Designing a minibinder for a DUF3558 protein

How does a helix grip a surface where greasy proline, methionine and leucine side chains mix with bare glycine backbone and acidic loops? That is the problem posed by this site on a DUF3558 domain-containing protein from Actinomycetes. All structures and binding effects here are computed, not measured, and may be mistaken.

The target sequence: MSTTRRISATAVAVLALTLTACATPRADAPAAAPPPPKLGDVRPAPPTSDIVAQGTVMDDAGEISLCTGPMTMIYPPQCSGIPLEGWDWAAADGEESAEGRTWGTYAVTGGFDGERITVTAPPIPLALYDPMAPEDPTGGAPGKTDEATLAEIQQTVTDRLGDEVQVAYVENGYVHVQVLWDDGTYQDAADAEFGDDVVIVTTLLQPVS

The starting 65-residue binder: MDEKAYRKFMRKLEKAMEAESEEEFYKKYGKIYEEVAESGENLEYFYQKTQKAVSIFIYRLRENR

Here is the predicted structure of the unmutated complex.
Amino acid sequence: MSTTRRISATAVAVLALTLTACATPRADAPAAAPPPPKLGDVRPAPPTSDIVAQGTVMDDAGEISLCTGPMTMIYPPQCSGIPLEGWDWAAADGEESAEGRTWGTYAVTGGFDGERITVTAPPIPLALYDPMAPEDPTGGAPGKTDEATLAEIQQTVTDRLGDEVQVAYVENGYVHVQVLWDDGTYQDAADAEFGDDVVIVTTLLQPVS
Amino acid sequence: MDEKAYRKFMRKLEKAMEAESEEEFYKKYGKIYEEVAESGENLEYFYQKTQKAVSIFIYRLRENR
């Protein structure tokens, strides 16, 4: 029986199977937009102008930083934070010193490069610092997301952002998260991933207004 | 942080702000911190919400030395 020239047709069929294996996403479909990044996939650019931050300035044996979280509750206190350059205790008021540490609480103004703050103005003791209250981005309106869903989202946000989270909590139908800085990158990613009016991103570093 | 828990710890902090020295204050503040942490409440929230009031108290305590 004919195992004949039909073998050549079979070889063409093998090539056709190869071509069929290479067929065919629809090559003429418009390219889909890439999916939006998930929260934490892309980091904000550093601020392009001076910022102000409220917190404890700690000088530990000449290493000077702005604390980014709760201090240890010993005396003298300890913390970690953002390195400060150009800090001058002679321009500060209200500091305390003990056991090789000097500290006080201030509004600190400077440039932030993503890693450290370079001081550009005399600090203001925090007790004397009275800025306008920030605008409430919710306008006081309660959020619409149930508490159990918000607790899960809070955990996700904390896991994704790690040490960048200064505080996170659920309040009035939102997840509130404070990060060091955001140029809209984190807020936009949160909105895209979790929906509008679910996660409210605020910052420790504020633009000088 | 639960609103009732916040009010409880805030009352304790207000009593601690009757201290006559920073060292006495920090001892009491440290105990409040331990109680917040042991209760499972959000310590970072409590710190952030109270930082300004504590700063005012300490600044004025230093002025009066």
């Amino acid at each position: 029986m004919s195992t004949t020239r039909r073998i050549s047709a079979t070889a063409v069929a093998v090539l056709a199977l190869t071509l069929t294996a290479c067929a065919t996403p629809r090559a003429d479909a418009p390219a889909a937009a890439p999916p939006p990044p998930k929260l934490g996939d892309v980091r904000p650019a550093p601020p392009t102008s001076d910022i102000v931050a409220q917190g404890t300035v700690m000088d530990d044996a000449g290493e000077i930083s702005l604390c980014t979280g709760p201090m240890t509750m010993i005396y003298p206190p300890q913390c970690s934070g953002i390195p400060l350059e150009g800090w001058d205790w002679a321009a500060a008021d209200g500091e305390e010193s003990a056991e090789g540490r000097t500290w006080g609480t201030y509004a600190v103004t400077g440039g932030f490069d993503g890693e450290r703050i370079t001081v550009t103005a005399p600090p203001i003791p925090l007790a004397l610092y009275d800025p306008m209250a920030p605008e409430d981005p919710t306008g006081g309106a309660p959020g619409k997301t149930d508490e159990a869903t918000l607790a899960e989202i809070q955990q996700t946000v904390t896991d994704r952002l790690g040490d960048e989270v200064q505080v996170a909590y659920v309040e009035n139908g939102y997840v509130h998260v404070q990060v060091l800085w955001d140029d809209g990158t984190y807020q936009d990613a949160a909105d895209a991933e979790f929906g509008d009016d679910v996660v409210i991103v605020t910052t420790l570093l504020q633009p000088v207004s | 942080m639960d609103e009732k828990a916040y009010r409880k710890f805030m009352r304790k902090l207000e009593k601690a702000m009757e201290a006559e020295s920073e060292e006495e204050f920090y001892k009491k503040y440290g105990k409040i911190y331990e109680e917040v942490a042991e209760s499972g409440e959000n310590l970072e929230y409590f710190y952030q919400k109270t930082q300004k009031a504590v700063s005012i108290f300490i600044y004025r305590l230093r002025e009066n030395r």

The binder's second helix lies against the target loop from Pro70 to Tyr75. Its third helix runs past target Val167 and Leu126 toward the acidic loop from Asp93 to Glu96. Each variant edits the running best, initially this starting binder.

The first variant combines p.Tyr33Lys and p.Tyr47His, and predicted binding is greatly reduced. Originally, binder Tyr33 rests on target Pro70 and Met73, and binder Tyr47 on target Gly69 and Pro70. The variant cannot be placed reliably, so its contacts are unknown, but these more polar replacements may cover the nonpolar loop poorly.

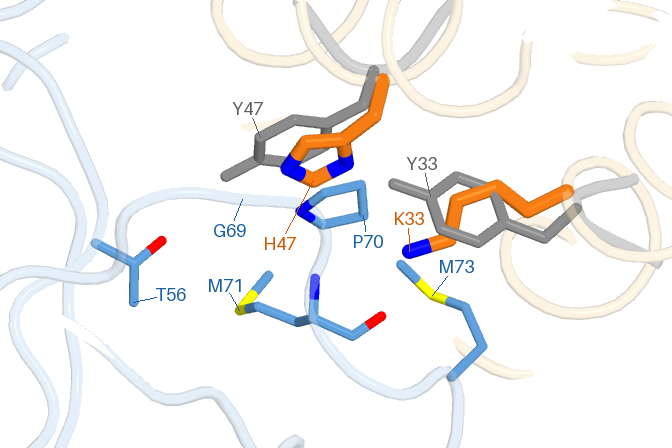
Edits p.Tyr47His and p.Tyr33Lys, overlaid on the earlier pose near target Gly69, Pro70 and Met73, with old side chains gray, new ones orange and target residues blue. The close-ups each come from a single predicted structure, whose polar contacts are dashed; the description keeps to bonds found in a majority of the models.

With p.Glu22Phe, p.Asn42Met and p.Glu44Gly, predicted binding is reduced. Binder Phe22 removes a like-charge pairing with target Glu96 but leaves target Tyr75. Methionine cannot keep the asparagine's hydrogen bond to the backbone of target Ala168, and glycine only grazes target Pro70 and Val167. Any of these losses could outweigh the relief from repulsion.

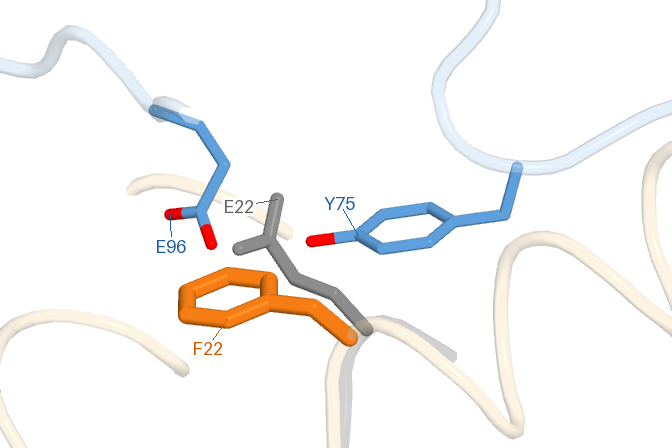
Edit p.Glu22Phe beside target Tyr75 and Glu96.

Pairing p.Asp2Ser with p.Tyr47Pro sharply reduces predicted binding. Binder Asp2 has no lasting target contact, so suspicion falls on the proline, which removes the aromatic ring from target Gly69 and Pro70 and may distort the third helix. No dependable binding arrangement emerges.

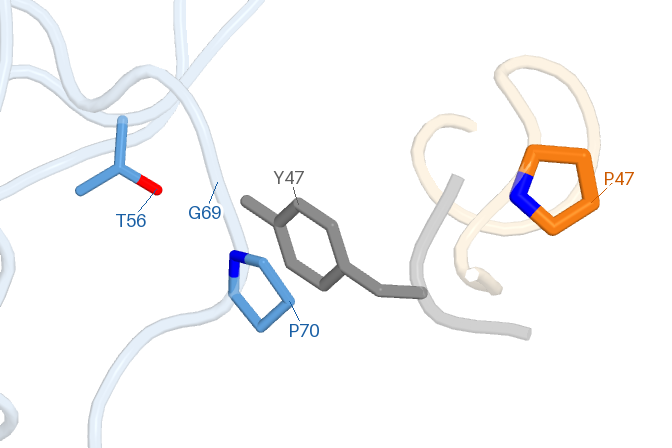
Edit p.Tyr47Pro, overlaid on the earlier pose near target Gly69 and Pro70.

Together, p.Tyr29Ile, p.Glu44Met and p.Arg65Tyr leave predicted binding essentially unchanged. Binder Met44 keeps the contacts with target Pro70 and Val167 and adds Gly69. Meanwhile, binder position 29 loses target Met73, and position 65 loses its salt bridge to target Glu96. Gains and losses may cancel, and the edits are dropped.

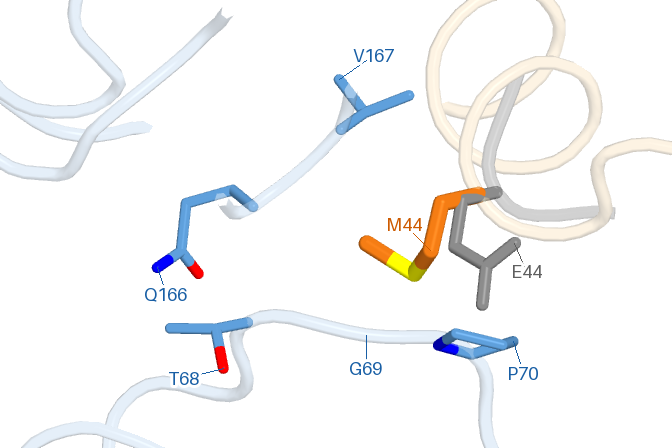
Edit p.Glu44Met near target Gly69, Pro70 and Val167.

On its own, p.Ser55Phe reduces predicted binding. The small serine sits against target Thr105 and Leu126, and the ring reaches Gly55 as well. However, binder Lys52 loses its hold on target Leu126 and Tyr129, and binder Tyr59 loses its hydrogen bond to target Asp93. The extra bulk probably nudges the helix out of place.

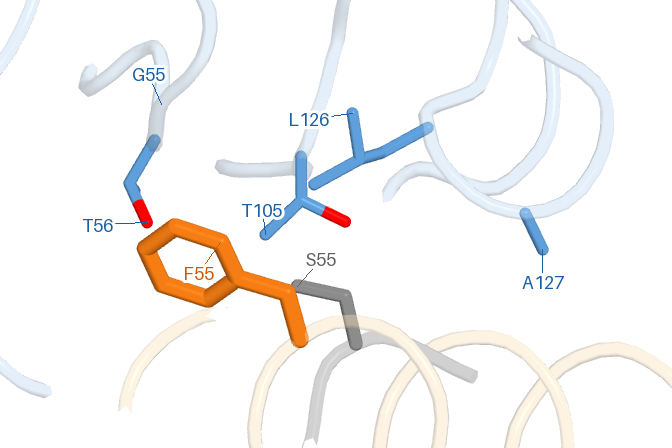
Edit p.Ser55Phe among target Gly55, Thr105 and Leu126.

After p.Ile56Val, predicted binding is about the same. Both side chains touch target Ala127, suggesting that isoleucine's extra carbon adds little. The starting binder remains the running best.

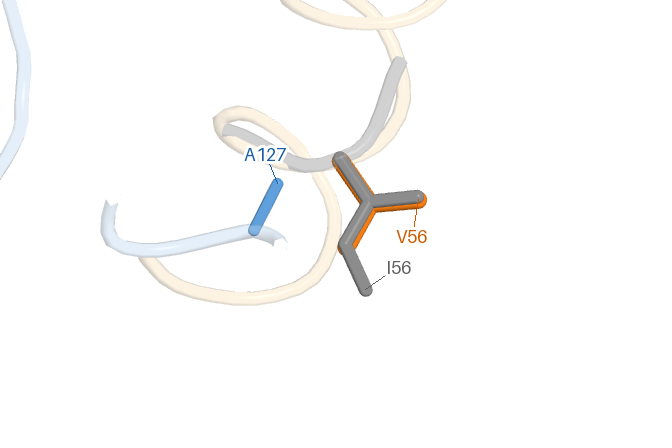
Edit p.Ile56Val beside target Ala127.

Next comes p.Gln51Leu, and predicted binding is improved. The glutamine, in the third helix, only brushes target Gln54 and Gly55, whereas leucine settles against target Leu126. Bringing two leucines together likely shields greasy surface from water. This variant becomes the running best.

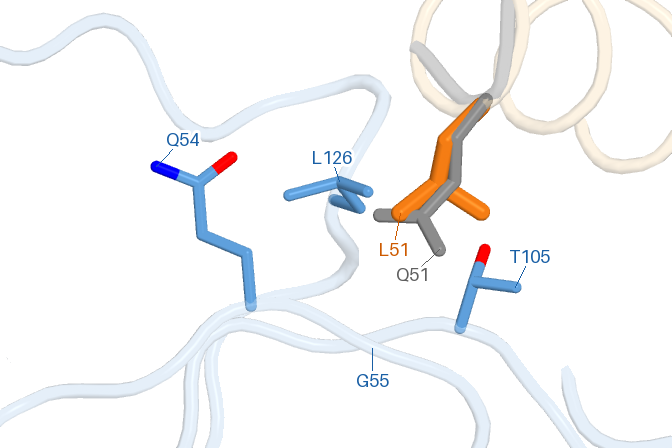
Edit p.Gln51Leu near target Gln54, Gly55 and Leu126.

Repeating p.Ile56Val on this new background again leaves predicted binding effectively unchanged. Valine still reaches target Ala127, and a lost contact between binder Tyr26 and target Pro77 has no evident cost. Isoleucine stays.

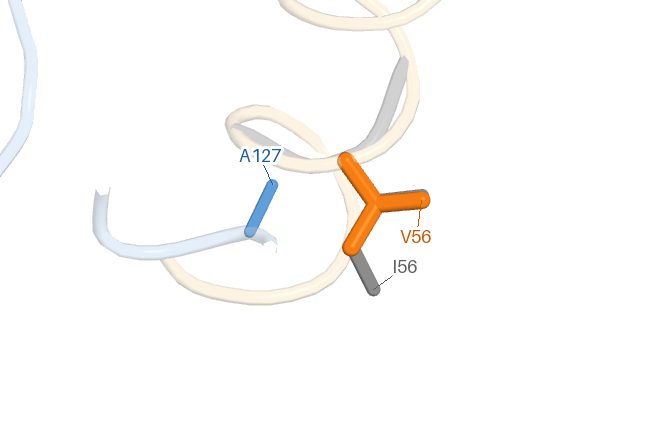
Edit p.Ile56Val with target Ala127.

Under p.Tyr26Thr and p.Tyr47Phe, predicted binding falls steeply. In the running best, binder Tyr26 nestles among target Met71, Met73, Tyr75 and Pro77, a patch that threonine is probably too short to span. Binder position 47 loses only a hydroxyl, but the edits come together and yield no trustworthy complex, so neither can be singled out.

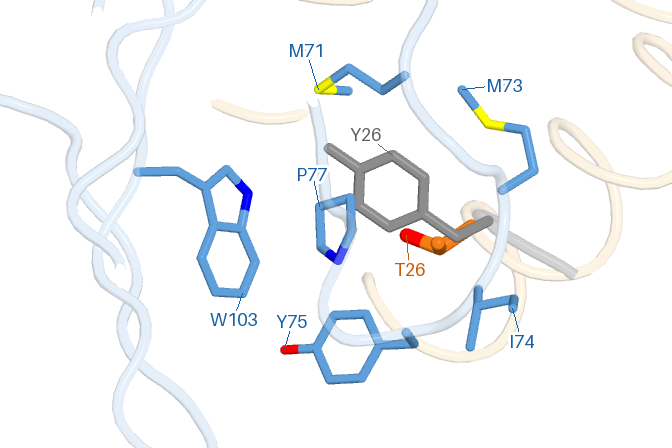
Edit p.Tyr26Thr, overlaid on the earlier pose near target Met71, Met73, Tyr75 and Pro77.

A variant carrying p.Tyr47Trp and p.Lys52Tyr shows greatly reduced predicted binding. Tryptophan keeps target Gly69 and Pro70 and adds Thr68. Binder Tyr52 stays on target Leu126 but trades Ala127 and a backbone hydrogen bond at Tyr129 for Pro131. Binder Leu51 also loses target Leu126, suggesting that the larger rings disturb how the helix sits.

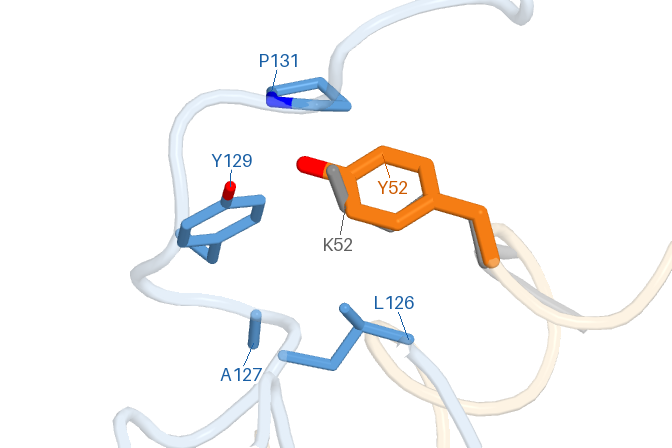
Edit p.Lys52Tyr near target Leu126, Tyr129 and Pro131.

With p.Lys52Met alone, predicted binding holds roughly steady. Methionine keeps target Leu126 while giving up Ala127 and the hydrogen bond to Tyr129, and contacts along the second helix shuffle. That bond therefore looks dispensable when a slender, flexible chain remains. The running best keeps lysine.

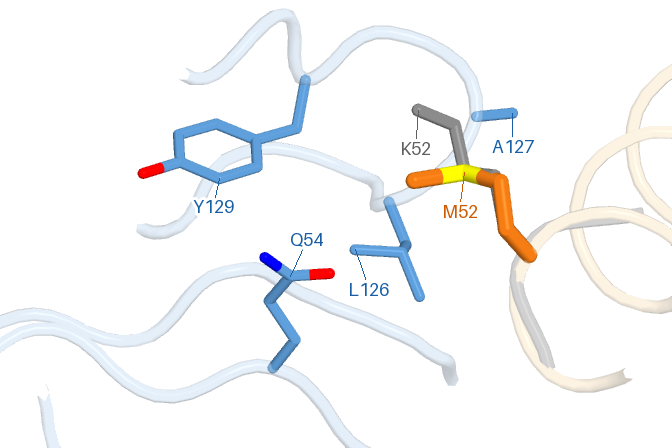
Edit p.Lys52Met near target Leu126, Ala127 and Tyr129.

Combining p.Tyr26Lys and p.Tyr33Ile strongly reduces predicted binding. Binder Lys26 forms a salt bridge with target Glu96 but abandons the patch around target Tyr75. Binder Ile33 holds target Met73 and loses Pro70. The new charge pair apparently cannot repay the lost aromatic packing.

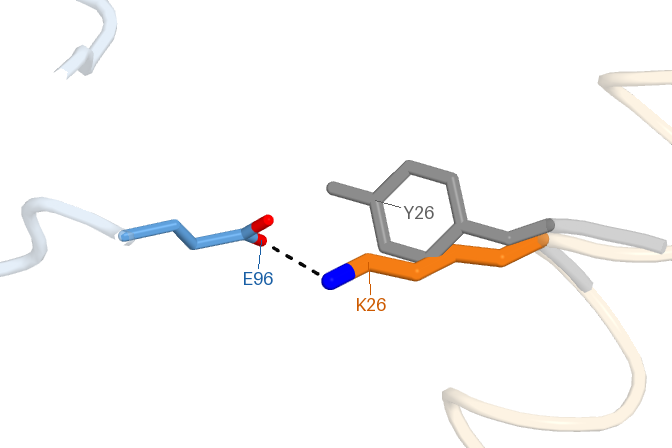
Edit p.Tyr26Lys near target Glu96, with the old binder overlaid on the new pose.

For p.Tyr29Trp with p.Tyr33Asn, predicted binding is practically unchanged. Asparagine makes only glancing contact with target Pro70 and Met71, but binder position 29 shifts from target Met73 to Met71, binder Glu34 picks up target Met73, and binder Tyr26 hydrogen bonds to target Trp103. These neighbors may compensate for the missing ring. Neither edit is kept.

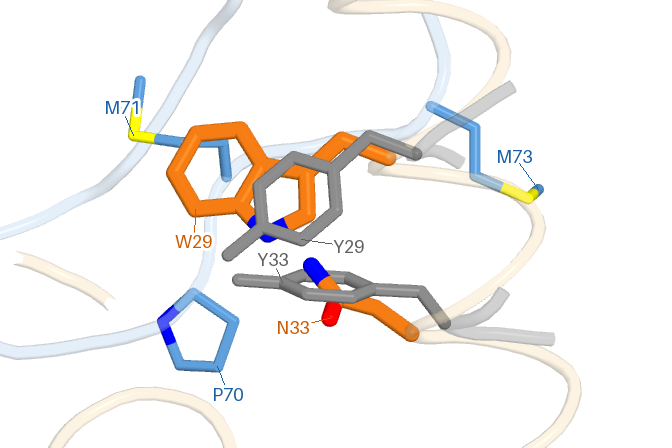
Edits p.Tyr33Asn and p.Tyr29Trp near target Pro70, Met71 and Met73.

The combination of p.Glu44Val, p.Ser55Ala and p.Glu63Lys improves predicted binding. Valine offers target Pro70 and Val167 a nonpolar partner in place of an acid. Alanine, small and helix-friendly, keeps target Thr105 and Leu126. Binder Lys63 forms a salt bridge with target Asp93, where glutamate had no stable partner. Each could contribute, and all three enter the running best.

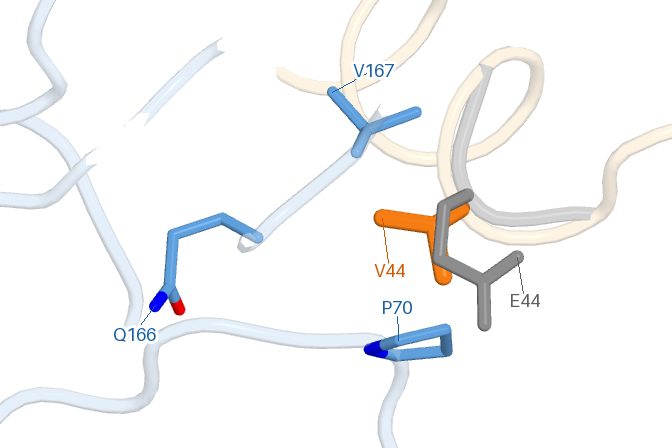
Edit p.Glu44Val near target Pro70, Gln166 and Val167.

When p.Tyr47Ser, p.Leu51Tyr and p.Tyr59Met arrive together, predicted binding is greatly reduced. Serine lets go of target Gly69 and Pro70, while binder Tyr51 still meets target Leu126. Binder Tyr59 had hydrogen bonded to target Asp93 and lain across Gly94, Pro125, Ala127 and Leu128; methionine retains only Ala127. Losing both original rings is a plausible cause.

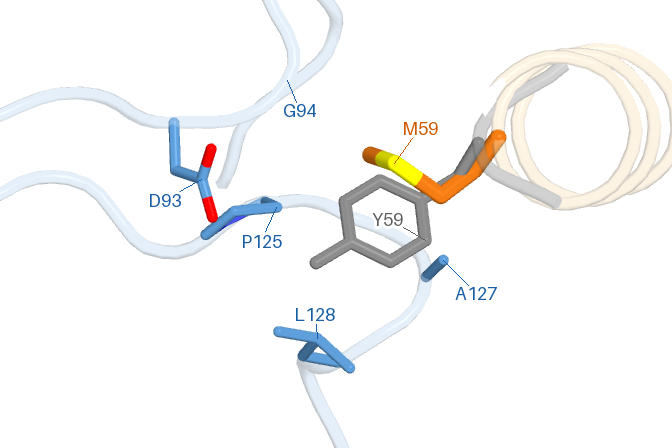
Edit p.Tyr59Met near target Asp93, Pro125, Ala127 and Leu128.

With p.Tyr29Met and p.Val36Ile, predicted binding is improved. Methionine touches target Met73, as tyrosine did, and binder position 36 has no persistent target contact either way. Binder Tyr26 regains target Met71, while binder Val44 loses target Pro70. These contacts do not clearly explain the gain. Both edits are carried forward.

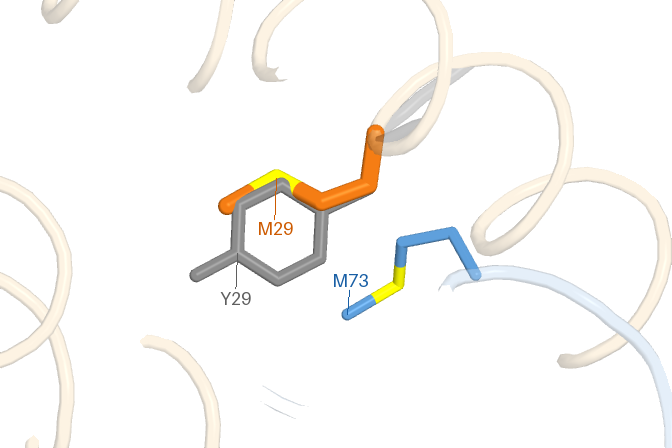
Edit p.Tyr29Met beside target Met73.

That variant is the overall best, carrying p.Tyr29Met, p.Val36Ile, p.Glu44Val, p.Gln51Leu, p.Ser55Ala and p.Glu63Lys. Its predicted binding is greatly improved over the start, and its interface is modelled with confidence.

The final sequence: MDEKAYRKFMRKLEKAMEAESEEEFYKKMGKIYEEIAESGENLVYFYQKTLKAVAIFIYRLRKNR

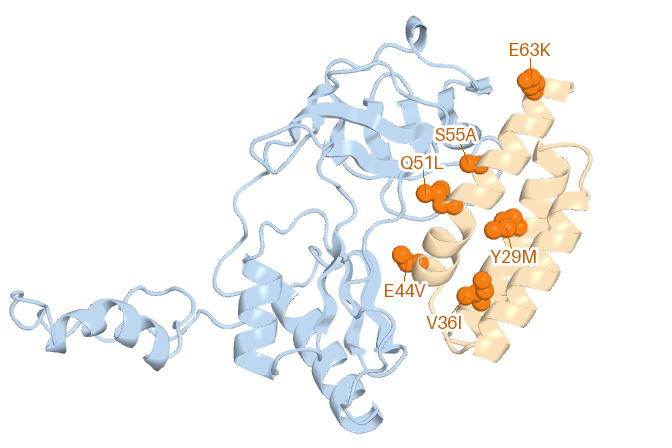
The whole final complex, with the target pale blue, the binder pale orange and side chains that differ from the start as orange spheres.

Against this target, the predictions favor keeping tyrosines at binder positions 26, 47 and 59, facing the target patches around Tyr75, Pro70 and Ala127 respectively. Every variant replacing one fares far worse, though always alongside other edits. Binder positions 29 and 33 appear more adaptable, provided that the loop around target Met73 stays covered.

Along the binder's third helix, the clearest preference is for leucine at 51, against target Leu126. The predictions also favor a small residue at 55 and accept lysine or methionine at 52 and isoleucine or valine at 56. Valine at 44, a positive charge at 63, methionine at 29 and isoleucine at 36 have support only in combination. The changes to avoid are bulk at 55, larger rings at 47 and 52 together, and giving up broad aromatic packing for a salt bridge.